# Remodelling a Nanobody Interface on a Corynebacterial Iron Transport Protein

The target is ferrous iron transport protein A from *Corynebacterium*, in the form of this sequence, which may be one domain of it: MLPLRLPLRPSSGESTTRSSAYSLPVGCTVTLRPECLDCVQNPAMARRLCELGIRPGACLTLGAHVAGGARIVTVDTCRYAIDRQTLQSIGV

The starting binder is a nanobody, numbered sequentially along the chain shown: QVQLQESGGGLVQPGGSLRLSCAASGLTSLPSRASWYRQAPGKERELVATTYKFGFGTQYADSVKGRFTISRDNAKNTVSLQMNSLKPEDTAVYYCNLYFRTIGSSEDYWGQGTQVTVSS

The two are predicted to dock like this:
């Protein structure tokens, strides 16, 4: 299904400029794709995100910005304050 | 710098099995995705299988689903492709590909390929 030319991402699923969860508007909900942690380098951070439910298939709702640049994020029914750097590493 | 070496190709009868291996050296980080591609004579190179880091899933070409299994061992920097129930149409040169993604950049690395021939 994927094109022969070596795509940097799946052809149809990444037709737009890649963005992070940090840049989504307040109230925006997304379902995370398998590539969502491509930019995460630290396995411990990936494990922590998974423990919060932030993994492929999860639905995230981005909320208000709070002090220090963190944002309120709803993961399923739980709310967390997640720092800017962590949210910037999550692709959407 | 990053170097990939495929192995495990060869001649096999229809219905047989092979396991391809790709050893990576020179890595400074985990690849974001590891993939196998193949190119049959006279055809364009096609994606066979992809796996994402942290175990976040795999994708397979429809023609190999249920027969092939991709895996990666990050501790040994190795990517493998288990190929079962091989058919003549699986005959191709198989290439290992590692994809590295950071914010604002990406890099691909390729092996030189290993020949798989499925023939009576």
């Amino acid at each position: 299904m994927l094109p022969l030319r070596l795509p940097l991402r799946p052809s149809s699923g990444e037709s737009t400029t890649r963005s992070s969860a940090y840049s989504l508007p307040v109230g925006c909900t997304v379902t995370l794709r398998p590539e969502c942690l491509d930019c995460v380098q630290n396995p411990a951070m990936a494990r922590r995100l998974c423990e919060l439910g932030i993994r492929p298939g999860a639905c995230l709702t981005l909320g208000a910005h709070v002090a220090g640049g963190a944002r309120i994020v709803t993961v399923d029914t739980c709310r967390y304050a997640i720092d800017r750097q962590t949210l910037q590493s999550i692709g959407v | 710098q990053v170097q990939l070496q495929e192995s495990g190709g060869g001649l096999v009868q229809p219905g047989g099995s092979l396991r391809l291996s790709c050893a990576a050296s020179g890595l400074t980080s985990l690849p974001s995705r590891a993939s196998w591609y193949r190119q049959a004579p006279g055809k364009e190179r096609e994606l066979v299988a992809t796996t994402y880091k942290f175990g976040f899933g795999t994708q397979y070409a429809d023609s190999v689903k249920g027969r092939f299994t991709i895996s990666r061992d990050n501790a040994k920097n190795t990517v493998s492709l288990q190929m079962n129930s091989l058919k003549p149409e699986d005959t191709a040169v198989y290439y290992c590909n590692l994809y590295f993604r950071t914010i604002g950049s990406s890099e691909d690395y390729w092996g030189q390929g290993t020949q798989v021939t499925v023939s009576s």

Every structure and every binding outcome described here was computed, not measured.

## Arg33Lys

The first variant carried Arg33Lys in CDR1, and target binding was predicted to be greatly diminished. The incumbent, here the starting design, was retained. Its Arg33 formed salt bridges with two acidic target residues, Glu14 and Asp38. Lysine kept the positive charge, but the model no longer settled on a reliable placement of the binder. A plausible reading is that charge alone was not enough, since arginine's larger, flatter charged group can engage acidic partners in more ways than lysine's single amine.

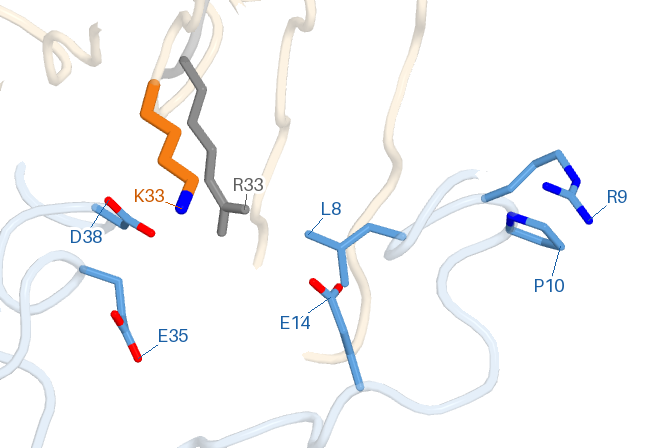
Arg33Lys in close-up, with the old side chain in gray, the new one in orange, and target residues Leu8, Arg9, Pro10, Glu14, Glu35 and Asp38 in blue. The close-ups each come from a single predicted structure, whose polar contacts are dashed; the description keeps to bonds found in a majority of the models.

## Phe54Leu with Ser106Gln

This variant paired Phe54Leu in CDR2 with Ser106Gln in CDR3. Following the two changes, the target was predicted to be bound far worse than by the incumbent, which stayed in place. Phe54 had rested against the target's Leu37, Val40, Pro43 and Ala46, a largely nonpolar patch, while Ser106 made only a slight contact with Leu8. Neither new residue could be placed with confidence. Leucine is still hydrophobic but lacks the aromatic ring, which may have mattered; with two changes made together, the loss could not be assigned to either.

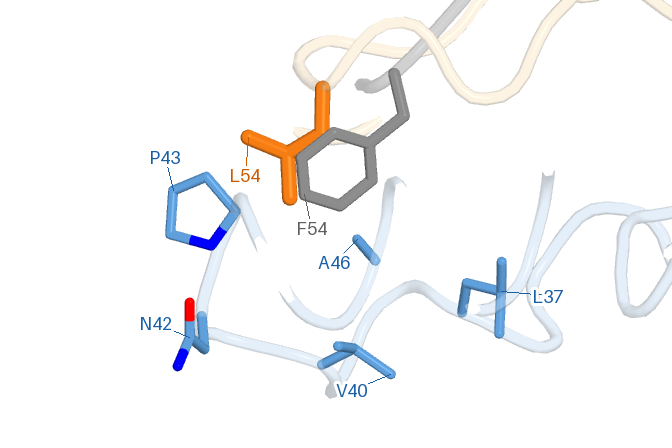
Phe54Leu in close-up, with target residues Leu37, Val40, Asn42, Pro43 and Ala46.

## Phe54His with Tyr99Phe

The next variant combined Phe54His in CDR2 with Tyr99Phe in CDR3. Relative to the incumbent, the pair seemed in the predictions to disfavor complex formation strongly, and the incumbent was kept. Phe54 had covered the same nonpolar patch, and Tyr99 had lain against the target's Leu8. No dependable pose remained for either replacement. Histidine is aromatic but more polar than phenylalanine, a likely poor match for Leu37, Val40, Pro43 and Ala46. The part played by Tyr99Phe remained unresolved.

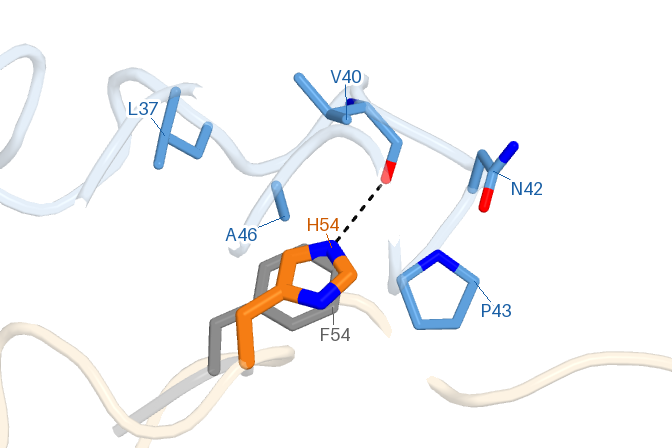
Phe54His in close-up, with target residues Leu37, Val40, Asn42, Pro43 and Ala46.

## Phe56Val

A single change, Phe56Val, was made in CDR2. The variant was annotated as strongly affinity-lowering, again a prediction, and the incumbent did not change. Phe56 had packed against the target's Leu37, Cys50, Arg55 and Pro56. Valine is hydrophobic too, but much smaller, and the model found no trustworthy arrangement for it. The likeliest explanation is lost contact area: a short branched side chain cannot cover as much of this surface as a phenyl ring.

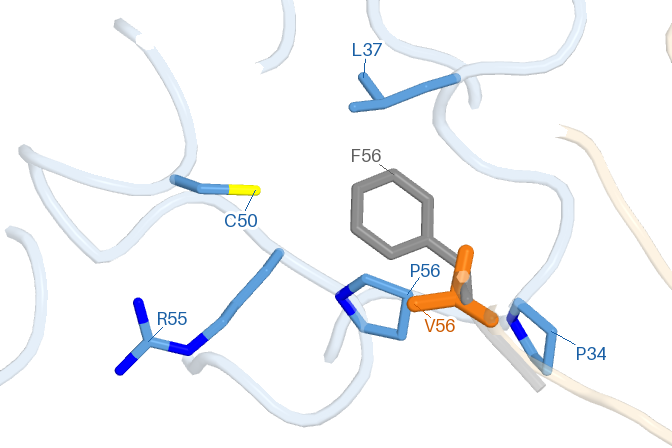
Phe56Val laid onto the earlier design's pose, with target residues Pro34, Leu37, Cys50, Arg55 and Pro56.

## Phe54Leu alone

Here Phe54Leu was made without a companion. In terms of binding the target, it presumably made the binder far inferior to the incumbent, according to the predictions, and it was not carried forward. The phenylalanine's contacts with Leu37, Val40, Pro43 and Ala46 gave way to an uncertain pose. This variant isolated the change: leucine at position 54 was sufficient for a large predicted loss, even with Ser106 intact. Hydrophobicity by itself therefore seemed inadequate, and the aromatic ring's greater size and flatness may be what this patch calls for.

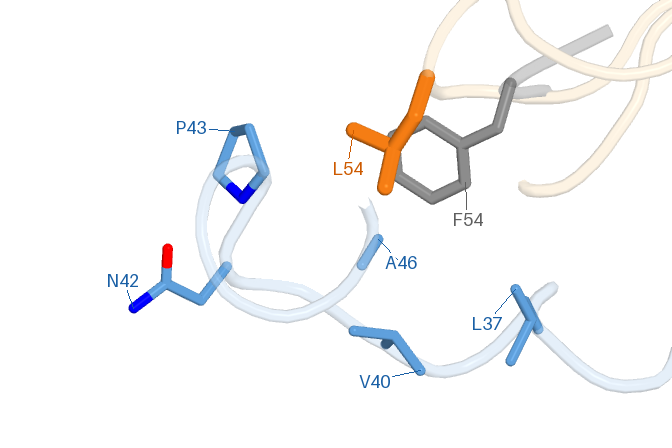
Phe54Leu in close-up, with target residues Leu37, Val40, Asn42, Pro43 and Ala46.

## Ser29Gly with Ser32Val

Two CDR1 serines were replaced in this variant, Ser29Gly and Ser32Val. Target binding was predicted to be greatly diminished, so the incumbent stood. Ser29 had no lasting contact with the target. Ser32 lay against Asp38, and its side chain hydrogen-bonded to that residue's backbone. Valine cannot make such a bond through its side chain, which offers a reasonable explanation for the loss, although Ser29Gly was never separated from it. The model gave no reliable pose for the pair.

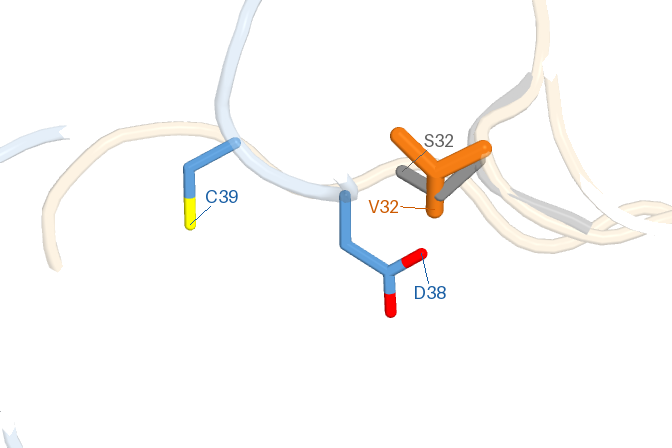
Ser32Val laid onto the earlier design's pose, with target residues Asp38 and Cys39.

## Arg101His

In CDR3, Arg101His was tested alone. Following this change, the target was predicted to be bound far worse than by the incumbent, which was retained. Arg101 had packed against the target's Asp38 and Cys39, despite lying near the like-charged Arg18. Easing that repulsion might have seemed helpful, yet histidine left the model without a convincing pose. Histidine is shorter and usually carries less positive charge, so it may have been a weaker partner for the Asp38 region.

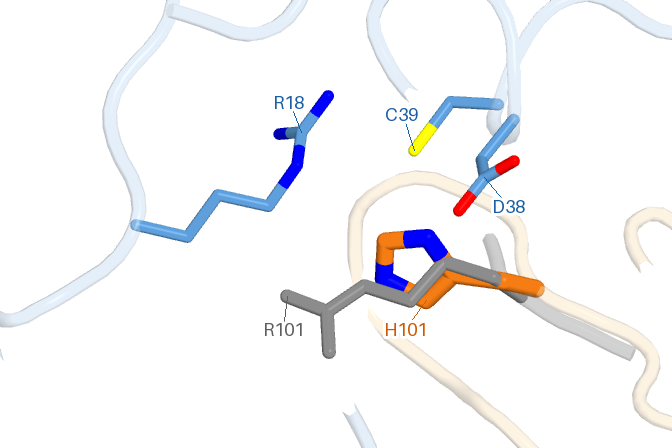
Arg101His laid onto the earlier design's pose, with target residues Arg18, Asp38 and Cys39.

## Tyr99Glu

Tyr99Glu placed an acidic residue in CDR3. Relative to the incumbent, it seemed to leave complex formation with the target about unaffected in the predictions, and the incumbent was kept. Tyr99 had packed against Leu8, whereas Glu99 held no steady contact with the target. The binder's pose shifted, and Arg101 gained a salt bridge with the target's Asp38. That new charge pairing may have offset the lost contact with Leu8, which did not appear indispensable.

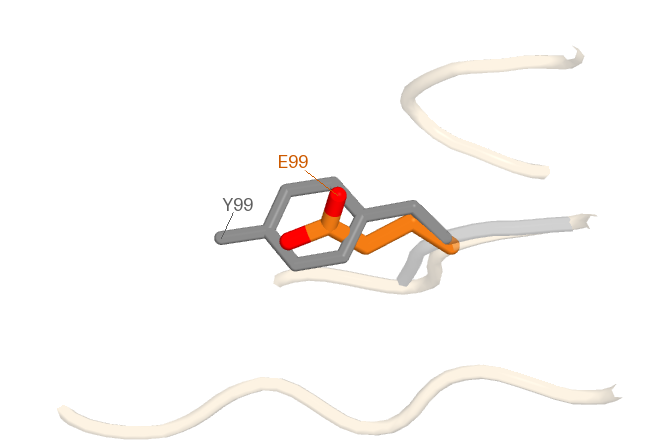
Tyr99Glu, with the old binder laid onto the new pose; no target residue is close enough to be drawn.

## Tyr99His

The same position then received histidine, as Tyr99His. The variant was annotated as strongly affinity-lowering by prediction, and the incumbent remained. The starting contact was again Tyr99 against Leu8, but this time no firm pose emerged. Loss of that contact is a weak explanation, because glutamate had lost it as well and had been predicted to bind about equally. The contacts do not show why histidine fared so differently.

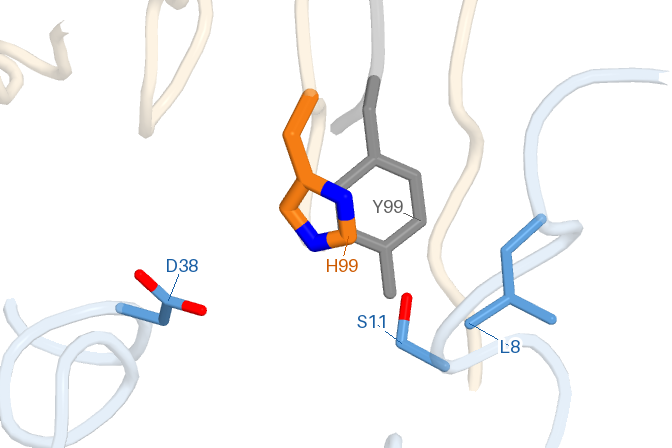
Tyr99His in close-up, with target residues Leu8, Ser11 and Asp38.

## Gly104Tyr with Asp108Asn

This CDR3 variant joined Gly104Tyr to Asp108Asn. In terms of binding the target, the pair presumably made the binder superior to the incumbent, as predicted, and the variant became the new incumbent. Gly104 had lacked a steady target contact; Tyr104 made only a light one with Ser15. Asp108 had brushed Leu8, and Asn108 did not hold even that. The pose shifted as a whole. These small local contacts do not account for the gain, and neither change can be credited separately.

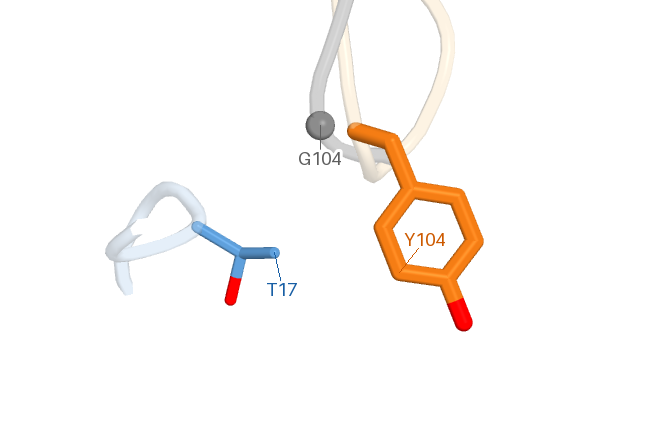
Gly104Tyr in close-up, with target residue Thr17.

## Thr102Asn

On the new incumbent, Thr102Asn exchanged one small polar CDR3 residue for another. Target binding was predicted to be about preserved, and the change was not carried forward. Thr102 had made slight contacts with the target's Cys39 and Gln41, and Asn102 made the same ones. Similar polarity and an unchanged, marginal role at the interface are consistent with the similar outcome.

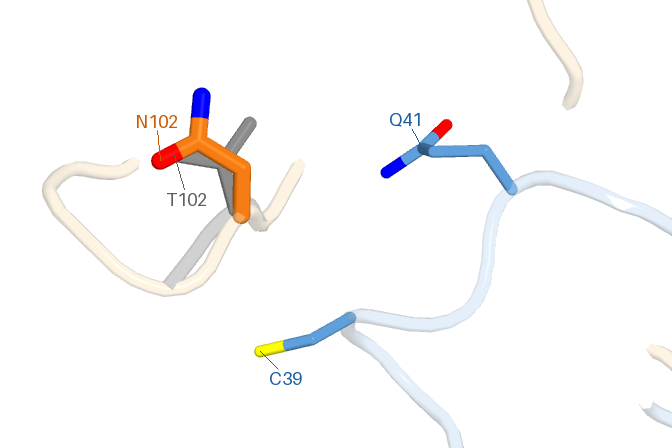
Thr102Asn, with the old binder laid onto the new pose and target residues Cys39 and Gln41.

## Tyr52Gly

Tyr52Gly removed an aromatic side chain from CDR2. Following this change, the target was predicted to be bound far worse than by the incumbent, which held its place. Tyr52 had packed against Pro34 and Glu35 on the target. Glycine has no side chain with which to cover them, so lost contact area is the simplest explanation. The model could not place the variant with confidence.

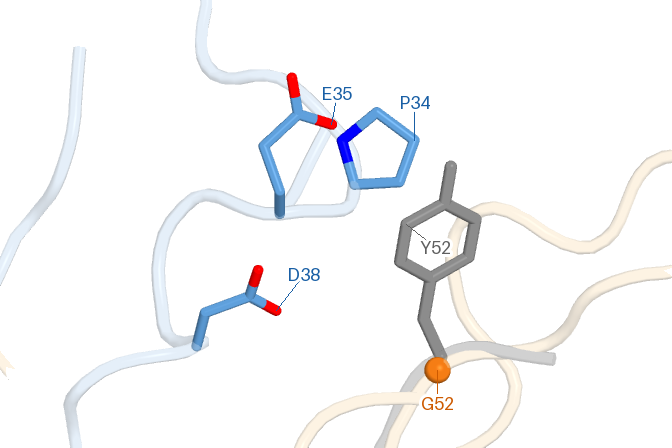
Tyr52Gly laid onto the earlier design's pose, with target residues Pro34, Glu35 and Asp38.

## Arg33Asp with Tyr104Asp

Two acidic residues were introduced together, Arg33Asp in CDR1 and Tyr104Asp in CDR3. Relative to the incumbent, the pair seemed to disfavor complex formation strongly in the predictions, and it was set aside. In the incumbent, Arg33 formed a salt bridge with the target's Asp38, while Tyr104 lightly touched Ser15. Aspartate at position 33 would put negative charge where the target is already negative, a likely source of repulsion. The two changes were not separated, however, and the resulting pose was unreliable.

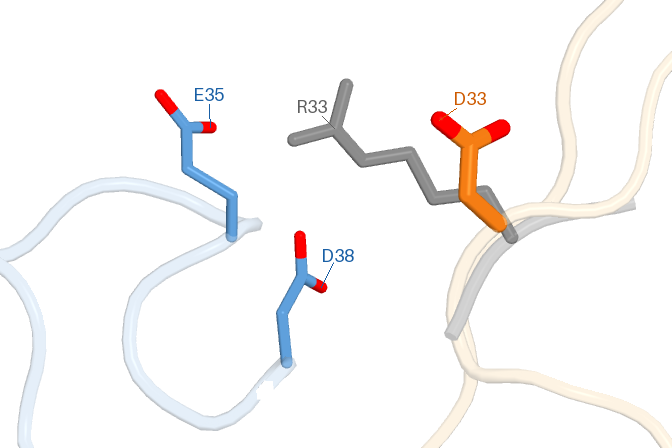
Arg33Asp laid onto the earlier design's pose, with target residues Glu35 and Asp38.

## Lys53Ala

Lys53Ala trimmed a long, charged CDR2 residue to a methyl group. The variant was annotated as affinity-enhancing, by prediction, and became the new incumbent. Lys53 had packed against Asp38, with its side chain hydrogen-bonding to the backbone of Asp38 and Val40; Ala53 kept no steady contact. The pose shifted. Arg33 now also packed against Asp38, and Phe54 reached Gln41 and Asn42 while leaving Leu37. Phe56 gave up Cys50 and Arg55. The smaller, neutral residue may have permitted this rearrangement, with the new contacts repaying those lost.

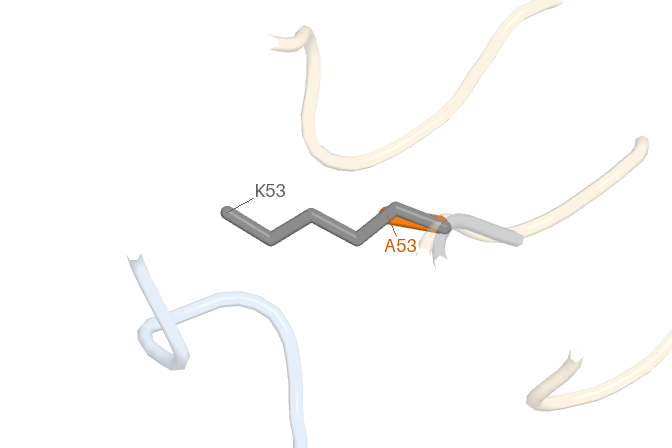
Lys53Ala, with the old binder laid onto the new pose; no target residue is close enough to be drawn.

## Ser105Asn with Ser106Pro

Neighboring CDR3 serines were changed together, Ser105Asn and Ser106Pro. In terms of binding the target, the pair presumably made the binder inferior to the incumbent, a plain predicted loss, and the incumbent was retained. Ser105 and Ser106 had formed backbone-to-backbone hydrogen bonds with Thr16 and Glu14, respectively. Both bonds disappeared, leaving slight contacts. The pose moved, Arg101 lost its hydrogen bonds to Thr16, and Phe56 left Val40. Proline's reduced capacity for backbone hydrogen bonding may have contributed, but the pair was not dissected.

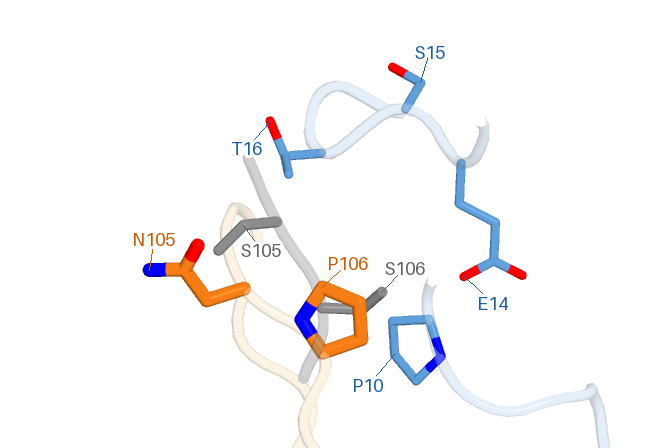
Ser105Asn and Ser106Pro in close-up, with target residues Pro10, Glu14, Ser15 and Thr16.

## Arg101His in the Ala53 background

Arg101His was now made in the newer incumbent. Target binding was predicted to be diminished, plainly though not drastically, and the incumbent stayed. Arg101 had hydrogen-bonded to both the side chain and the backbone of Thr16, and had packed against Thr16, Arg18 and Asp38. His101 packed against Asp38 and Cys39 instead. The pose shifted, and backbone hydrogen bonds from Ile103, Tyr104 and Ser106 to the target's Arg18, Thr16 and Glu14 were lost. Histidine's shorter reach may explain why it did not replace arginine's bonds to Thr16.

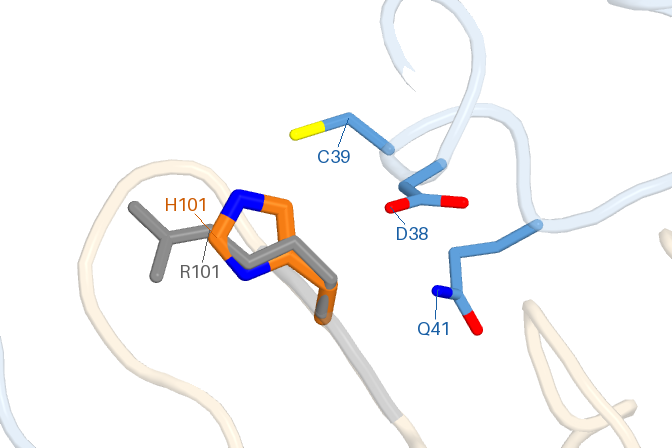
Arg101His, with the old binder laid onto the new pose and target residues Asp38, Cys39 and Gln41.

## Phe54Leu with Ser106Lys

This variant joined Phe54Leu to Ser106Lys. Following the changes, the target was predicted to be bound far worse than by the incumbent, which was kept. Phe54 now packed against Val40, Gln41, Asn42, Pro43 and Ala46, and Ser106 made its backbone hydrogen bond with Glu14. The model lost a dependable pose for both. Leucine's smaller, nonaromatic side chain again offers a plausible reason, though the contribution of Lys106 is unknown.

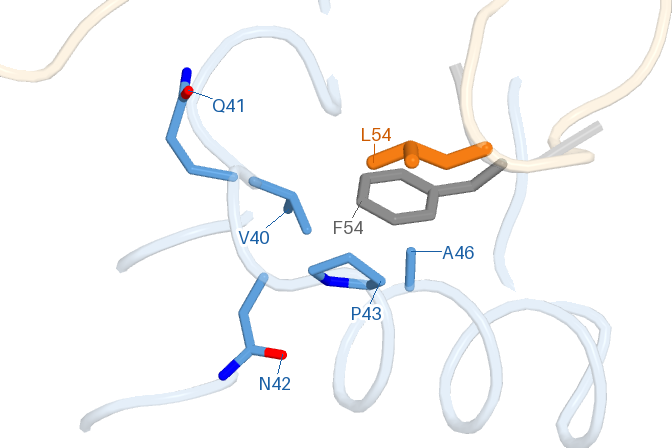
Phe54Leu in close-up, with target residues Val40, Gln41, Asn42, Pro43 and Ala46.

## Tyr104Leu

Tyr104Leu replaced an aromatic CDR3 residue with an aliphatic one. Relative to the incumbent, it seemed to leave complex formation about unaffected in the predictions, and the incumbent was not replaced. Residue 104 used its backbone to hydrogen-bond with Ser15 and with the backbone of Thr16, and both bonds persisted with leucine. Because the backbone made these contacts, the identity of the side chain may have mattered little here.

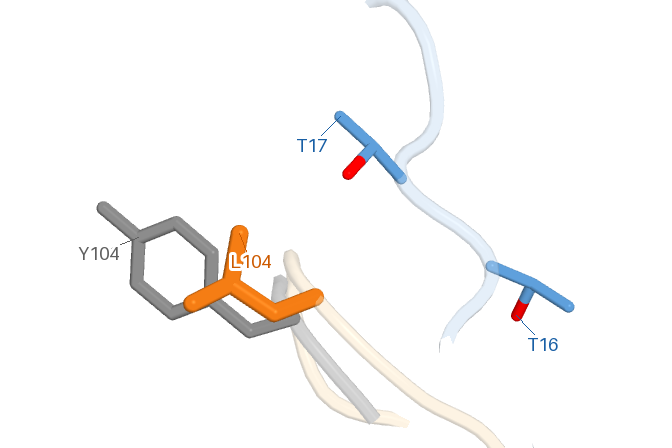
Tyr104Leu in close-up, with target residues Thr16 and Thr17.

## Phe54Asn with Glu107Gln

The last variant combined Phe54Asn in CDR2 with Glu107Gln in CDR3. It was annotated as strongly affinity-lowering, by prediction, and the incumbent survived. Phe54 had packed against Val40, Gln41, Asn42, Pro43 and Ala46, while Glu107 had packed against Gly13. Neither replacement had a reliable pose. Asparagine is small and polar, and so probably a poor substitute for phenylalanine against the nonpolar members of this patch. The effect of Glu107Gln could not be separated.

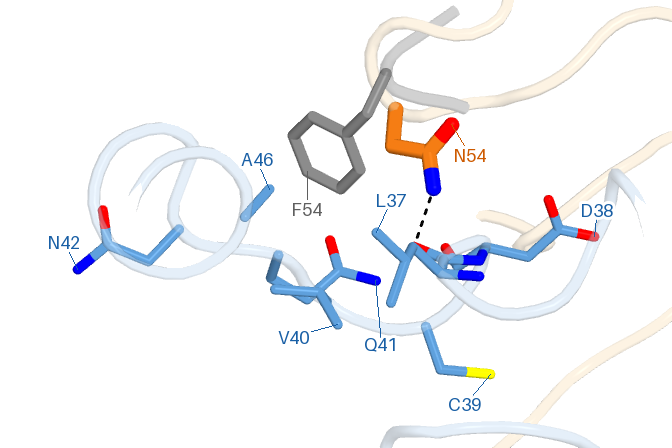
Phe54Asn in close-up, with target residues Leu37, Asp38, Cys39, Val40, Gln41, Asn42 and Ala46.

## The final design

The best design overall was the Lys53Ala variant, which also carried Gly104Tyr and Asp108Asn. It was predicted to bind far better than the starting nanobody, with moderate confidence in the modelled interface. Its sequence is: QVQLQESGGGLVQPGGSLRLSCAASGLTSLPSRASWYRQAPGKERELVATTYAFGFGTQYADSVKGRFTISRDNAKNTVSLQMNSLKPEDTAVYYCNLYFRTIYSSENYWGQGTQVTVSS

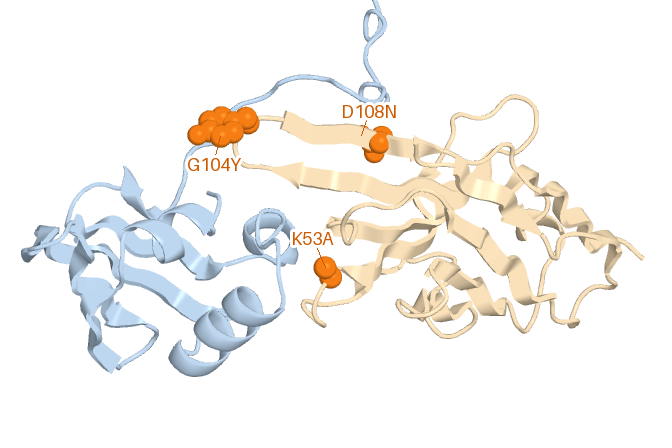
The whole final complex, with the target in pale blue, the binder in pale orange, and the side chains that differ from the start shown as orange spheres.

## What this target wants from a binder

The predictions favor a broad aromatic surface from CDR2. Phenylalanine at position 54 suits the patch around the target's Val40, Pro43 and Ala46; leucine failed there even alone, while histidine and asparagine failed only in company with other changes. Phe56 and Tyr52 also look worth keeping, since valine and glycine, respectively, were poor replacements. At position 53, alanine was favored over lysine, showing that a residue with visible hydrogen bonds can still be worth replacing.

Around the target's Asp38, the predictions favor arginine at position 33. Lysine was a poor substitute, and aspartate, tested alongside another change, also fared badly. Ser32 offers a small polar side chain that bonds to the backbone of Asp38; avoiding valine there is sensible but less certain, because Ser29 changed too.

In CDR3, arginine at position 101 was preferred to histidine in both backgrounds tested. Ser105 and Ser106 are best left alone as a pair, given their backbone bonds to Thr16 and Glu14. Position 104 accepted tyrosine or leucine about equally in the later design, and position 102 accepted threonine or asparagine. Position 99 tolerated glutamate but not histidine in the starting design, for reasons that remain unclear. The benefit of Gly104Tyr with Asp108Asn belongs, for now, to the pair.